The binder covered a patch of the DUF4177 domain-containing protein from Thermus where a helix lies beside a strand and the loop that follows it. This surface mixed hydrophobic side chains with charged ones.

Target: MPWEYKVYPLPRDLALPKRKDQTPEQAVSQTIERLLNEMAVGGWEYYRTETVNVSELPGCLGSLLGQKEVTRSFNFIVFRRPRSSS

Starting binder, 92 residues: QEEEEVYKFSKSQYKEIKRRLKSVLNLFDKFNYKEARLDAKIAAILYFGAGDDDDFDDYDDDDYDDDDYYYISAEAYDFLQSLLEQAKELIQ

The predicted pose of the binder on its target:
């Protein structure tokens, strides 16, 4: 069965409250719940969440000067649904 | 010194941002651009906390003080501008 996928980046400020009396935990949970329910309208189901780490190494001169490797984390949420006949 | 990753907007600026996003969603629906509409709605949820169309109505004014500012990350603002440009190109 072939699948099609959609991938969305999760913003770094996902926990930022959008309402005056919203806690950071509620900001995350309510946003994810709305996302899942909106995707379900089109038949998309949650598949998994991916974290991609990108390492930026210093150049040769930077290493000699004691600069360290920098790692950045990117979070993505992945949905899938069955493709219609093909 | 870098201070904030978010920007402050007045209530009227925030309402205009949401109105423009709703207009884009309506245009994508009118022209049957289903994938662009879905992507725009998901961005509205992720960056602005919008759950459905009722979250764009003015009756939500009672949830906020009139003197309070609305906070939107620079990332979210830039994405909205990109979305508006994309909508113009699709309608061309």
């Amino acid at each position: 069965m072939p699948w099609e996928y959609k991938v969305y980046p999760l913003p770094r400020d996902l926990a930022l409250p959008k309402r005056k009396d919203q806690t950071p935990e509620q900001a995350v949970s309510q946003t994810i719940e709305r996302l899942l329910n909106e995707m379900a309208v089109g038949g998309w189901e949650y598949y998994r969440t991916e974290t991609v780490n990108v390492s930026e190494l210093p150049g040769c001169l930077g290493s000699l000067l004691g600069q360290k490797e920098v790692t950045r984390s990117f979070n993505f949420i992945v949905f899938r649904r069955p493709r219609s006949s093909s | 010194q870098e201070e904030e990753e978010v920007y402050k907007f007045s209530k009227s600026q925030y309402k205009e941002i949401k109105r423009r996003l709703k207009s884009v969603l309506n245009l994508f629906d009118k022209f049957n651009y289903k994938e662009a509409r879905l992507d725009a709605k998901i961005a509205a949820i992720l960056y602005f906390g919008a759950g459905d169309d009722d979250d764009f109505d003015d009756y939500d004014d009672d949830d906020y003080d009139d003197d309070d500012y609305y906070y939107i990350s620079a990332e979210a603002y830039d994405f909205l501008q990109s979305l508006l440009e994309q909508a113009k190109e699709l309608i061309q």

Every structure was modelled, and whether a change helped, hurt or preserved binding was computed rather than measured. Each round altered the parent sequence, meaning the best binder so far.

## Round 1

Binder Leu38 went to Phe, Ile42 to Val, Tyr47 to Lys and Asp68 to Glu. On the target, Leu38 had touched Lys6, Met39 and Trp44; Ile42 had touched Tyr8, Leu35, Glu38 and Met39; Tyr47 had met Pro11; and Asp68 had paired with Lys20.

The variant was predicted to underperform the parent sequence badly. It could not be placed reliably on the target, so contacts offered no explanation.

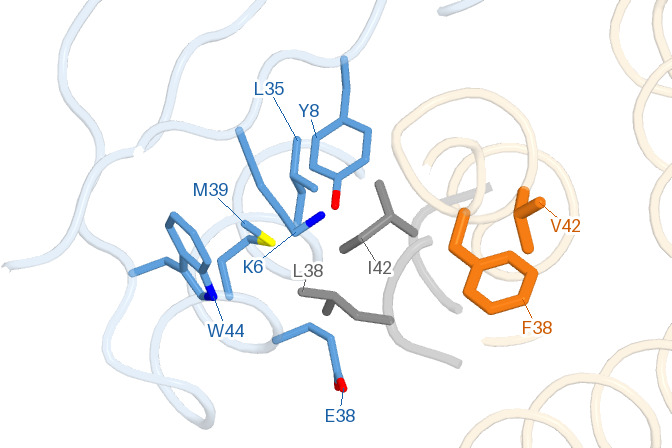
Binder Ile42 to Val and Leu38 to Phe, overlaid on the earlier pose near target Tyr8, Met39 and Trp44, with old side chains gray, new ones orange and target residues blue. Dashes in these pictures mark polar contacts in a single prediction; a bond that most other predictions lack is treated as absent in the text.

## Round 2

Binder Ile45, which lay against target Arg34, Leu35 and Glu38, became Tyr. Tyr47, beside target Pro11, became Phe.

This variant lost predicted affinity, and its pose was uncertain. A ring may have been too bulky at 45, or the hydroxyl at 47 may have been missed.

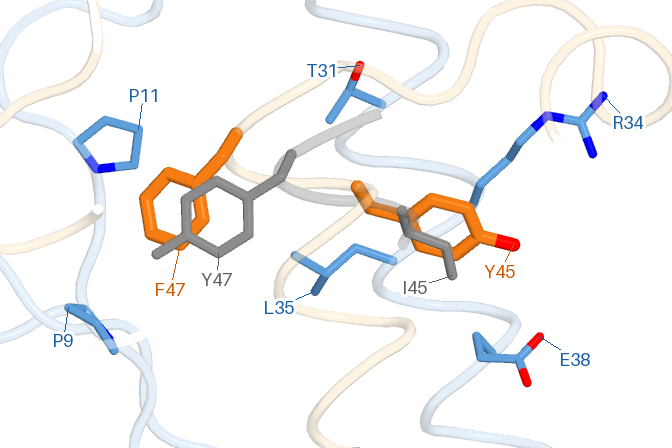
Binder Ile45 to Tyr and Tyr47 to Phe, with target Pro11, Arg34 and Leu35.

## Round 3

The binder changes were Glu3 to Arg, Leu38 to Arg, Ile42 to Val and Tyr59 to Phe. Leu38 and Ile42 both met target Met39 and its surroundings, while Glu3 and Tyr59 had no lasting contact.

The predicted effect on affinity was beneficial, and all four changes were carried forward. The pose shifted. Arg38 hydrogen-bonded to the backbone of target Glu38 while still touching Met39, and Val42 rested on target Tyr8 and Leu35. Arg3 grazed target Arg12, and Phe59 stayed clear.

Binder Leu46 moved from target Pro11 to Leu10 and Leu35, and Tyr47 gained a hydrogen bond to the backbone of target Pro9, although bonds to target Arg34 and Lys20 were lost. Arginine, with a greasy stem and a polar tip, plausibly suited the edge of a hydrophobic patch. Val42 had also appeared in round 1, so its merit could not be read apart from its companions.

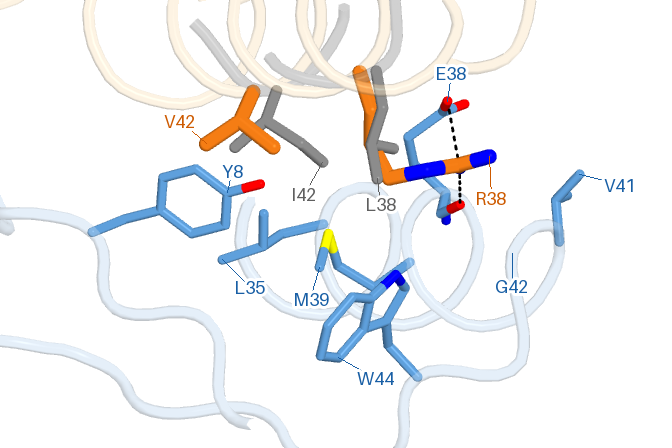
Binder Leu38 to Arg and Ile42 to Val, with target Tyr8, Leu35, Glu38 and Met39.

## Round 4

Binder Glu2, which had no regular partner, became Asn. Gly51, at the fringe of target Arg34, became Lys.

The variant was predicted to perform like the parent sequence, which was retained. Asn2 brushed target Glu56, and binder Lys41 gained a salt bridge to target Glu38. Lys51 lay against target Arg19 and Arg34, where repulsion may have cancelled the added contact.

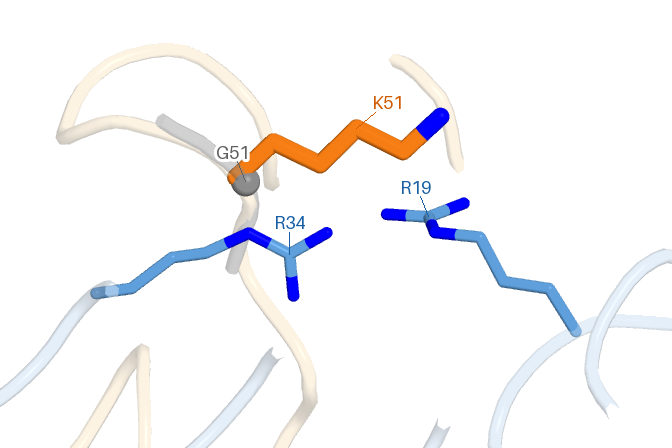
Binder Gly51 to Lys, with target Arg19 and Arg34.

## Round 5

Binder Leu46 became Phe and Ser73 became Leu. Leu46 had nestled against target Leu10 and Leu35, with a backbone hydrogen bond to Ala15. Ser73 had only skimmed target Pro11.

Modelled affinity fell. Phe46 kept those contacts and added target Pro11 and Leu14, while Leu73 lightly met target Pro11, Arg12 and Asp13. The wider contact did not explain the loss, though the ring may have fitted less comfortably.

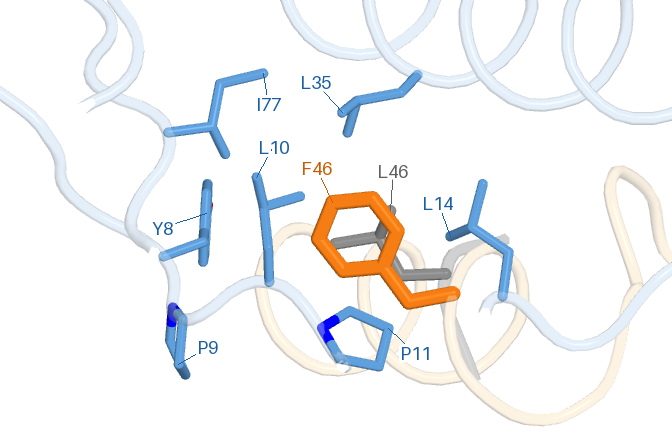
Binder Leu46 to Phe, with target Leu10, Pro11, Leu14 and Leu35.

## Round 6

Binder Arg38 went to Asn, Ile45 to Leu, Gly49 to Ala and Ala50 to Arg. On the target, Arg38 had engaged Glu38 and Met39, Ile45 had covered Arg34 and Leu35, Gly49 had grazed Ala15 through Pro17, and Ala50 had grazed Arg34.

The expected effect on affinity was strongly detrimental, with no dependable pose. Asn may have lacked arginine's reach, and Arg50 may have repelled target Arg34.

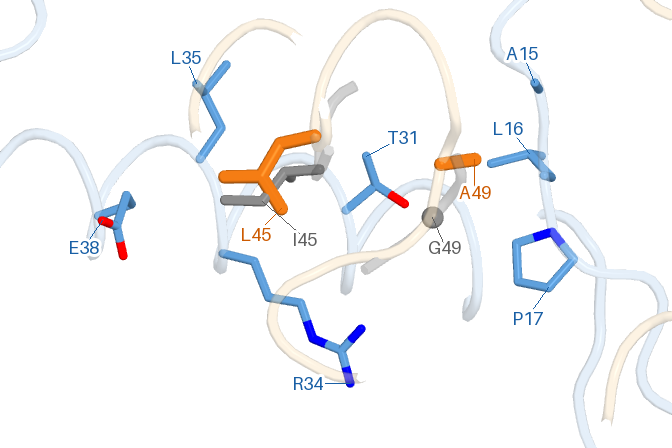
Binder Ile45 to Leu and Gly49 to Ala, with target Ala15, Pro17, Arg34 and Leu35.

## Round 7

Binder Arg3 became Lys, Glu4 became Asp, Lys41 became His and Leu46 became Tyr. The first two had just reached target Arg12. Lys41 had leaned on target Glu38, and Leu46 on target Leu10 and Leu35.

The variant ranked far below the parent sequence in predicted binding, and its placement was unresolved. One possible cause was forcing a large, hydroxyl-bearing ring against the target's leucines.

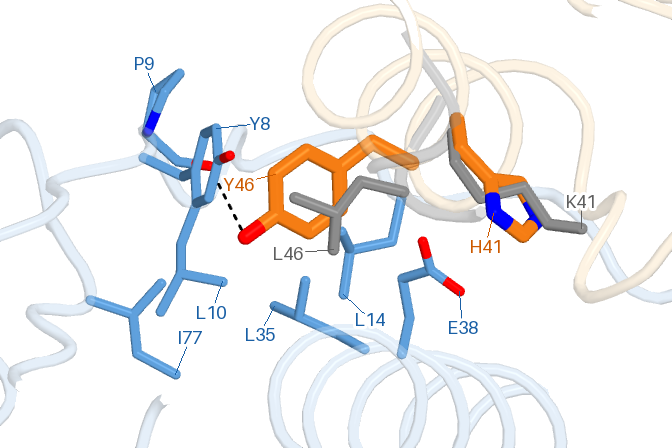
Binder Leu46 to Tyr and Lys41 to His, with target Leu10, Leu35 and Glu38.

## Round 8

Binder Val6 became Glu and Ala76 became Pro. Neither had made steady contact with the target.

The variant gained greatly in predicted affinity and became the parent sequence. Glu6 formed a salt bridge with target Arg12, and Pro76 settled against target Pro9. Proline often suits the start of a helix, so it may have steadied the binder's third helix while adding nonpolar contact. The separate contributions of the changes were unknown.

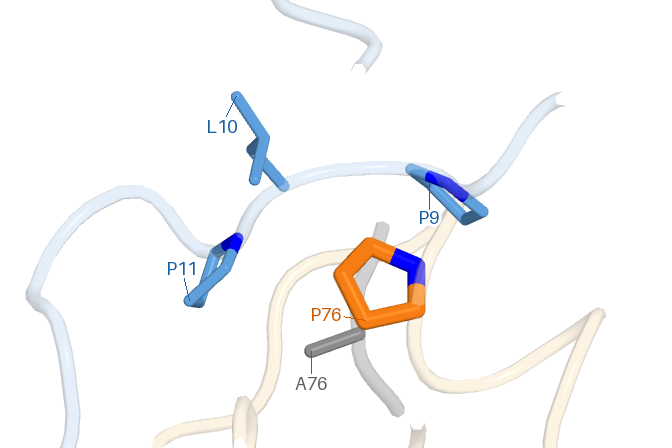
Binder Ala76 to Pro, with target Pro9, Leu10 and Pro11.

## Round 9

Binder Gly51, still just within reach of target Arg34, became Lys. Ala74, which had no stable contact, became Glu.

The computed effect on affinity was detrimental. Glu74 paired with target Arg72, but Lys51 again sat near the like charge of target Arg19, and binder Leu46 lost its backbone bond to target Ala15. Lys51 had been tolerated in round 4, so Glu74 or the altered parent may have made the difference.

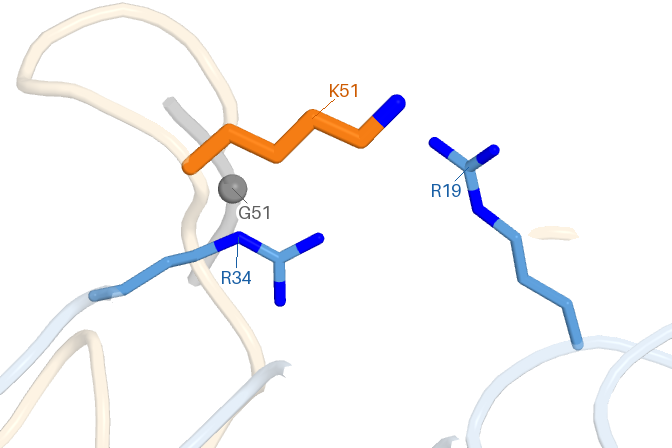
Binder Gly51 to Lys, with target Arg19 and Arg34.

## Round 10

Binder Glu4, Glu35 and Arg38 each became Trp, and Asp54 became Asn. Glu35 had formed a salt bridge with target Arg81, and Arg38 had held target Glu38 and Met39. The others had no consistent partner.

The variant was predicted to do much worse than the parent sequence, and no trustworthy pose emerged. Replacing charged interface residues with bulky rings probably sacrificed their polar bonds.

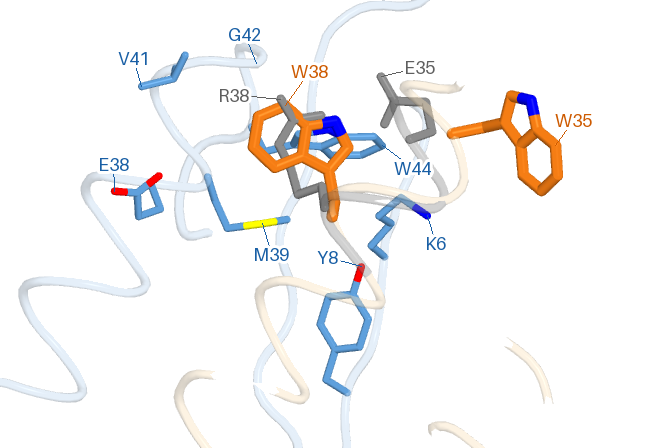
Binder Arg38 to Trp and Glu35 to Trp, with target Glu38, Met39 and Trp44.

## Round 11

Binder Leu46 went to Thr, Tyr47 to Asn, Gly51 to Ala and Glu75 to Phe. On the target, Leu46 had met Leu10, Leu35 and the Ala15 backbone; Tyr47, the Pro9 backbone and Pro11; Gly51, the edge of Arg34; and Glu75, Pro9 and Phe74.

Predicted affinity dropped steeply, and the binding mode was unclear. Small polar residues at 46 and 47 likely stripped away central hydrophobic contact.

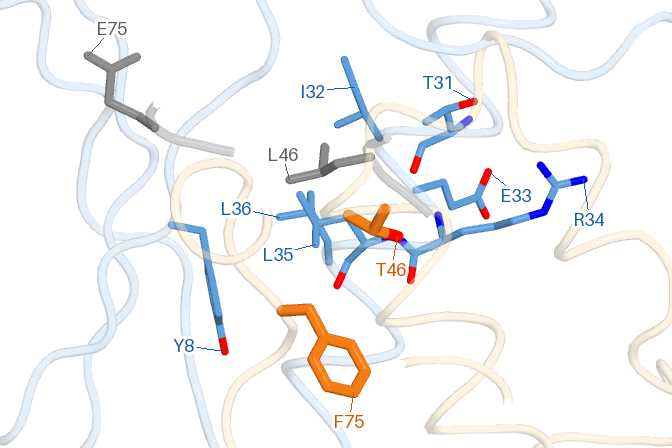
Binder Leu46 to Thr and Glu75 to Phe, overlaid on the earlier pose, with target Tyr8, Arg34 and Leu35.

## Round 12

Binder Glu75, lying against target Pro9 and Phe74, became Ser. Leu84, away from the interface, became Phe.

The modelled effect on affinity was beneficial, and both changes were kept. Ser75 touched only target Pro9, and Phe84 made no regular contact. Binder Glu4 now met target Phe74, and Arg3 lay against target Arg12 despite their like charges. The smaller, uncharged serine may have made room for the binder's N-terminus, though Phe84 could have acted through the fold.

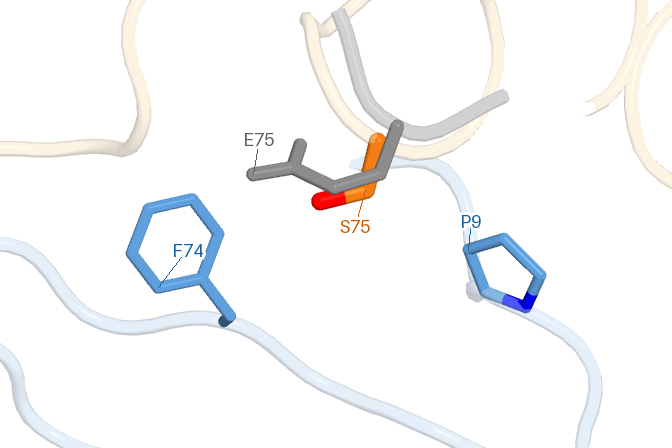
Binder Glu75 to Ser, with target Pro9 and Phe74.

## Round 13

Binder Gln1 became Ser, Glu2 became Leu, Glu6 became Asp and Phe79 became Tyr. Gln1 had hydrogen-bonded to target Ser73, and Glu2 had touched target Val70 and paired backbones with Thr71. Glu6 by now sat near target Asp13, and Phe79 covered target Tyr8 and Pro9.

The variant was predicted to fall far short of the parent sequence. Tyr79 kept the old ring's contacts, but positions 1 through 4 and 6 all lost theirs. Release of the N-terminal segment was the likeliest cause.

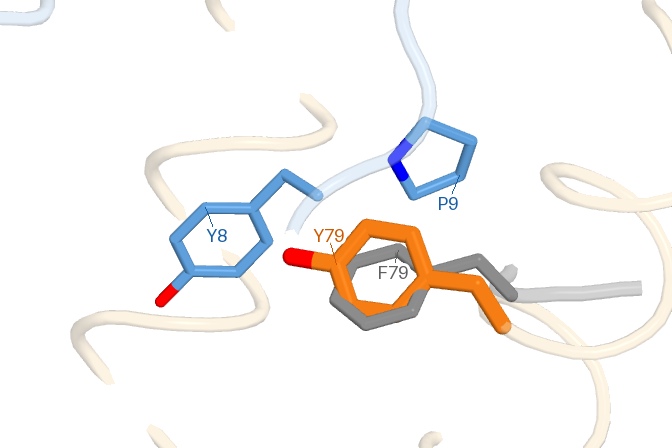
Binder Phe79 to Tyr, with target Tyr8 and Pro9.

## Round 14

Binder Arg3 went to Phe, Ile45 to Val, Leu46 to Gly and Pro76 to Gln. On the target, these had touched, respectively, Arg12; Arg34 and Leu35; Leu10 and Leu35; and Pro9.

The variant lost much of its expected affinity and had no well-defined pose. Trimming 45 and 46 probably left target Leu35 poorly covered, and glycine could also have loosened the binder's helix.

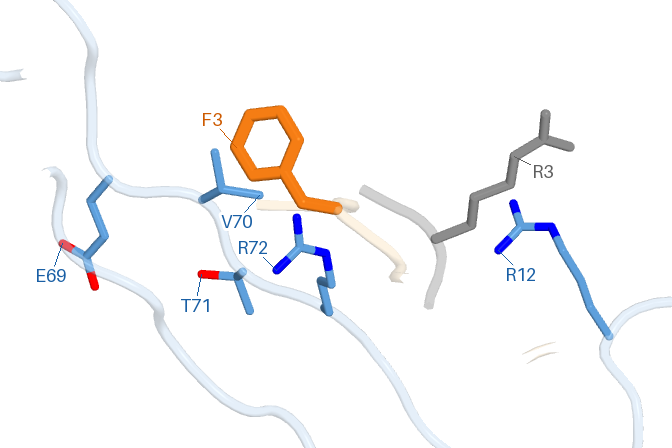
Binder Arg3 to Phe, overlaid on the earlier pose, with target Arg12, Val70 and Thr71.

## Round 15

Binder Glu2 became Asp, Arg3 became Leu, Glu5 became Asn and Phe48 became Met. Glu2 had held target Val70 and Thr71, and Arg3 had met target Arg12. Glu5 and Phe48 had glanced off target Arg72 and Ala15, respectively.

The predicted effect on affinity was severely detrimental. Leu3 found target Phe74 and Asn5 hydrogen-bonded to target Arg72, but Asp2 and Met48 made no lasting contact, and binder Asp63 lost its salt bridge to target Lys18. The new contacts apparently could not replace the lost ones.

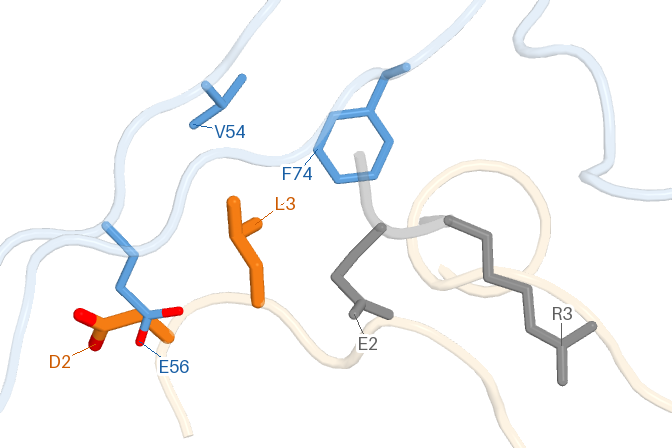
Binder Arg3 to Leu and Glu2 to Asp, with the old binder overlaid on the new pose, near target Val54, Glu56 and Phe74.

## Round 16

Binder Val42, seated on target Tyr8 and Leu35, became Thr. Gly51, bordering target Arg34, became Tyr.

The variant was predicted to trail the parent sequence by a wide margin. Thr42 kept the same neighbors and Tyr51 found no steady partner, but the pose shifted, and binder Arg3 and Glu4 left target Arg12 and Phe74. Threonine is shaped like valine, so burying its hydroxyl was a plausible cost, although Tyr51 could have contributed.

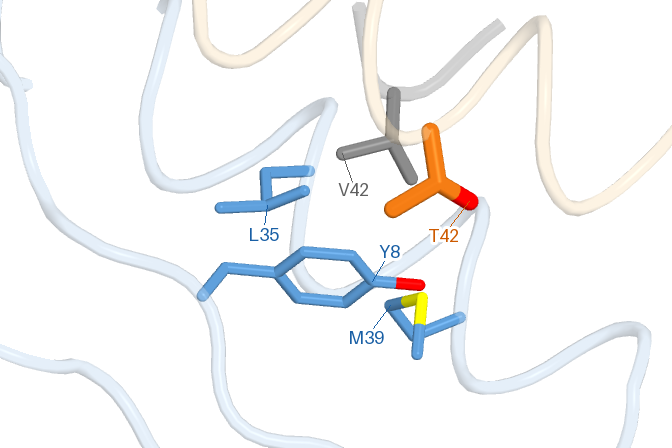
Binder Val42 to Thr, with target Tyr8, Leu35 and Met39.

## The resulting binder

The best design came from round 12 and included the changes from rounds 3 and 8. It was predicted to bind far better than the start, with a confidently modelled interface.

Final binder: QEREEEYKFSKSQYKEIKRRLKSVLNLFDKFNYKEARRDAKVAAILYFGAGDDDDFDDFDDDDYDDDDYYYISASPYDFLQSLFEQAKELIQ

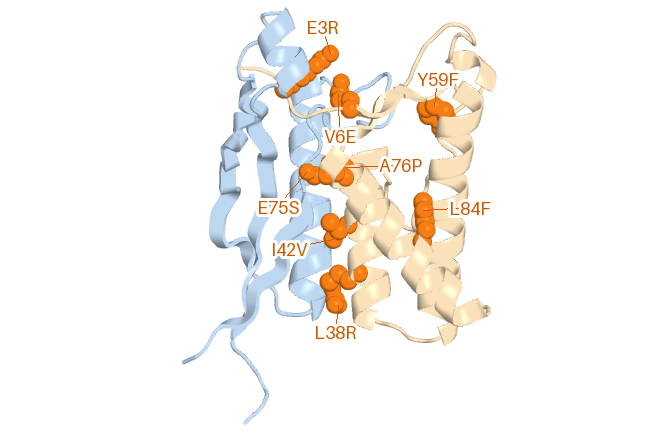
The final complex, with the target pale blue, the binder pale orange and side chains that differ from the start as orange spheres.

## What the target wanted

Because changes came in groups, preferences at single positions remained inferences. The predictions favored aliphatic side chains over target Tyr8, Leu10 and Leu35, supplied by binder Val42, Ile45 and Leu46. Around target Pro9, they favored binder Tyr47, with its hydrogen bond, along with a small Ser75, Pro76 and the Phe79 ring.

At the rim, the favored design kept Arg38 against target Met39, and binder Glu35, Asp39, Asp52 and Asp63 paired with target Arg81, Lys6, Arg34 and Lys18, respectively. Its Gln1 and Glu2 lay along the target strand from Val70 to Ser73.

The predictions disfavored variants with rings or smaller residues at binder 45 and 46, a hydroxyl at 42, a replacement for Tyr47, or a detached N-terminus. Adding positive charge near target Arg19 and Arg34 brought no predicted gain.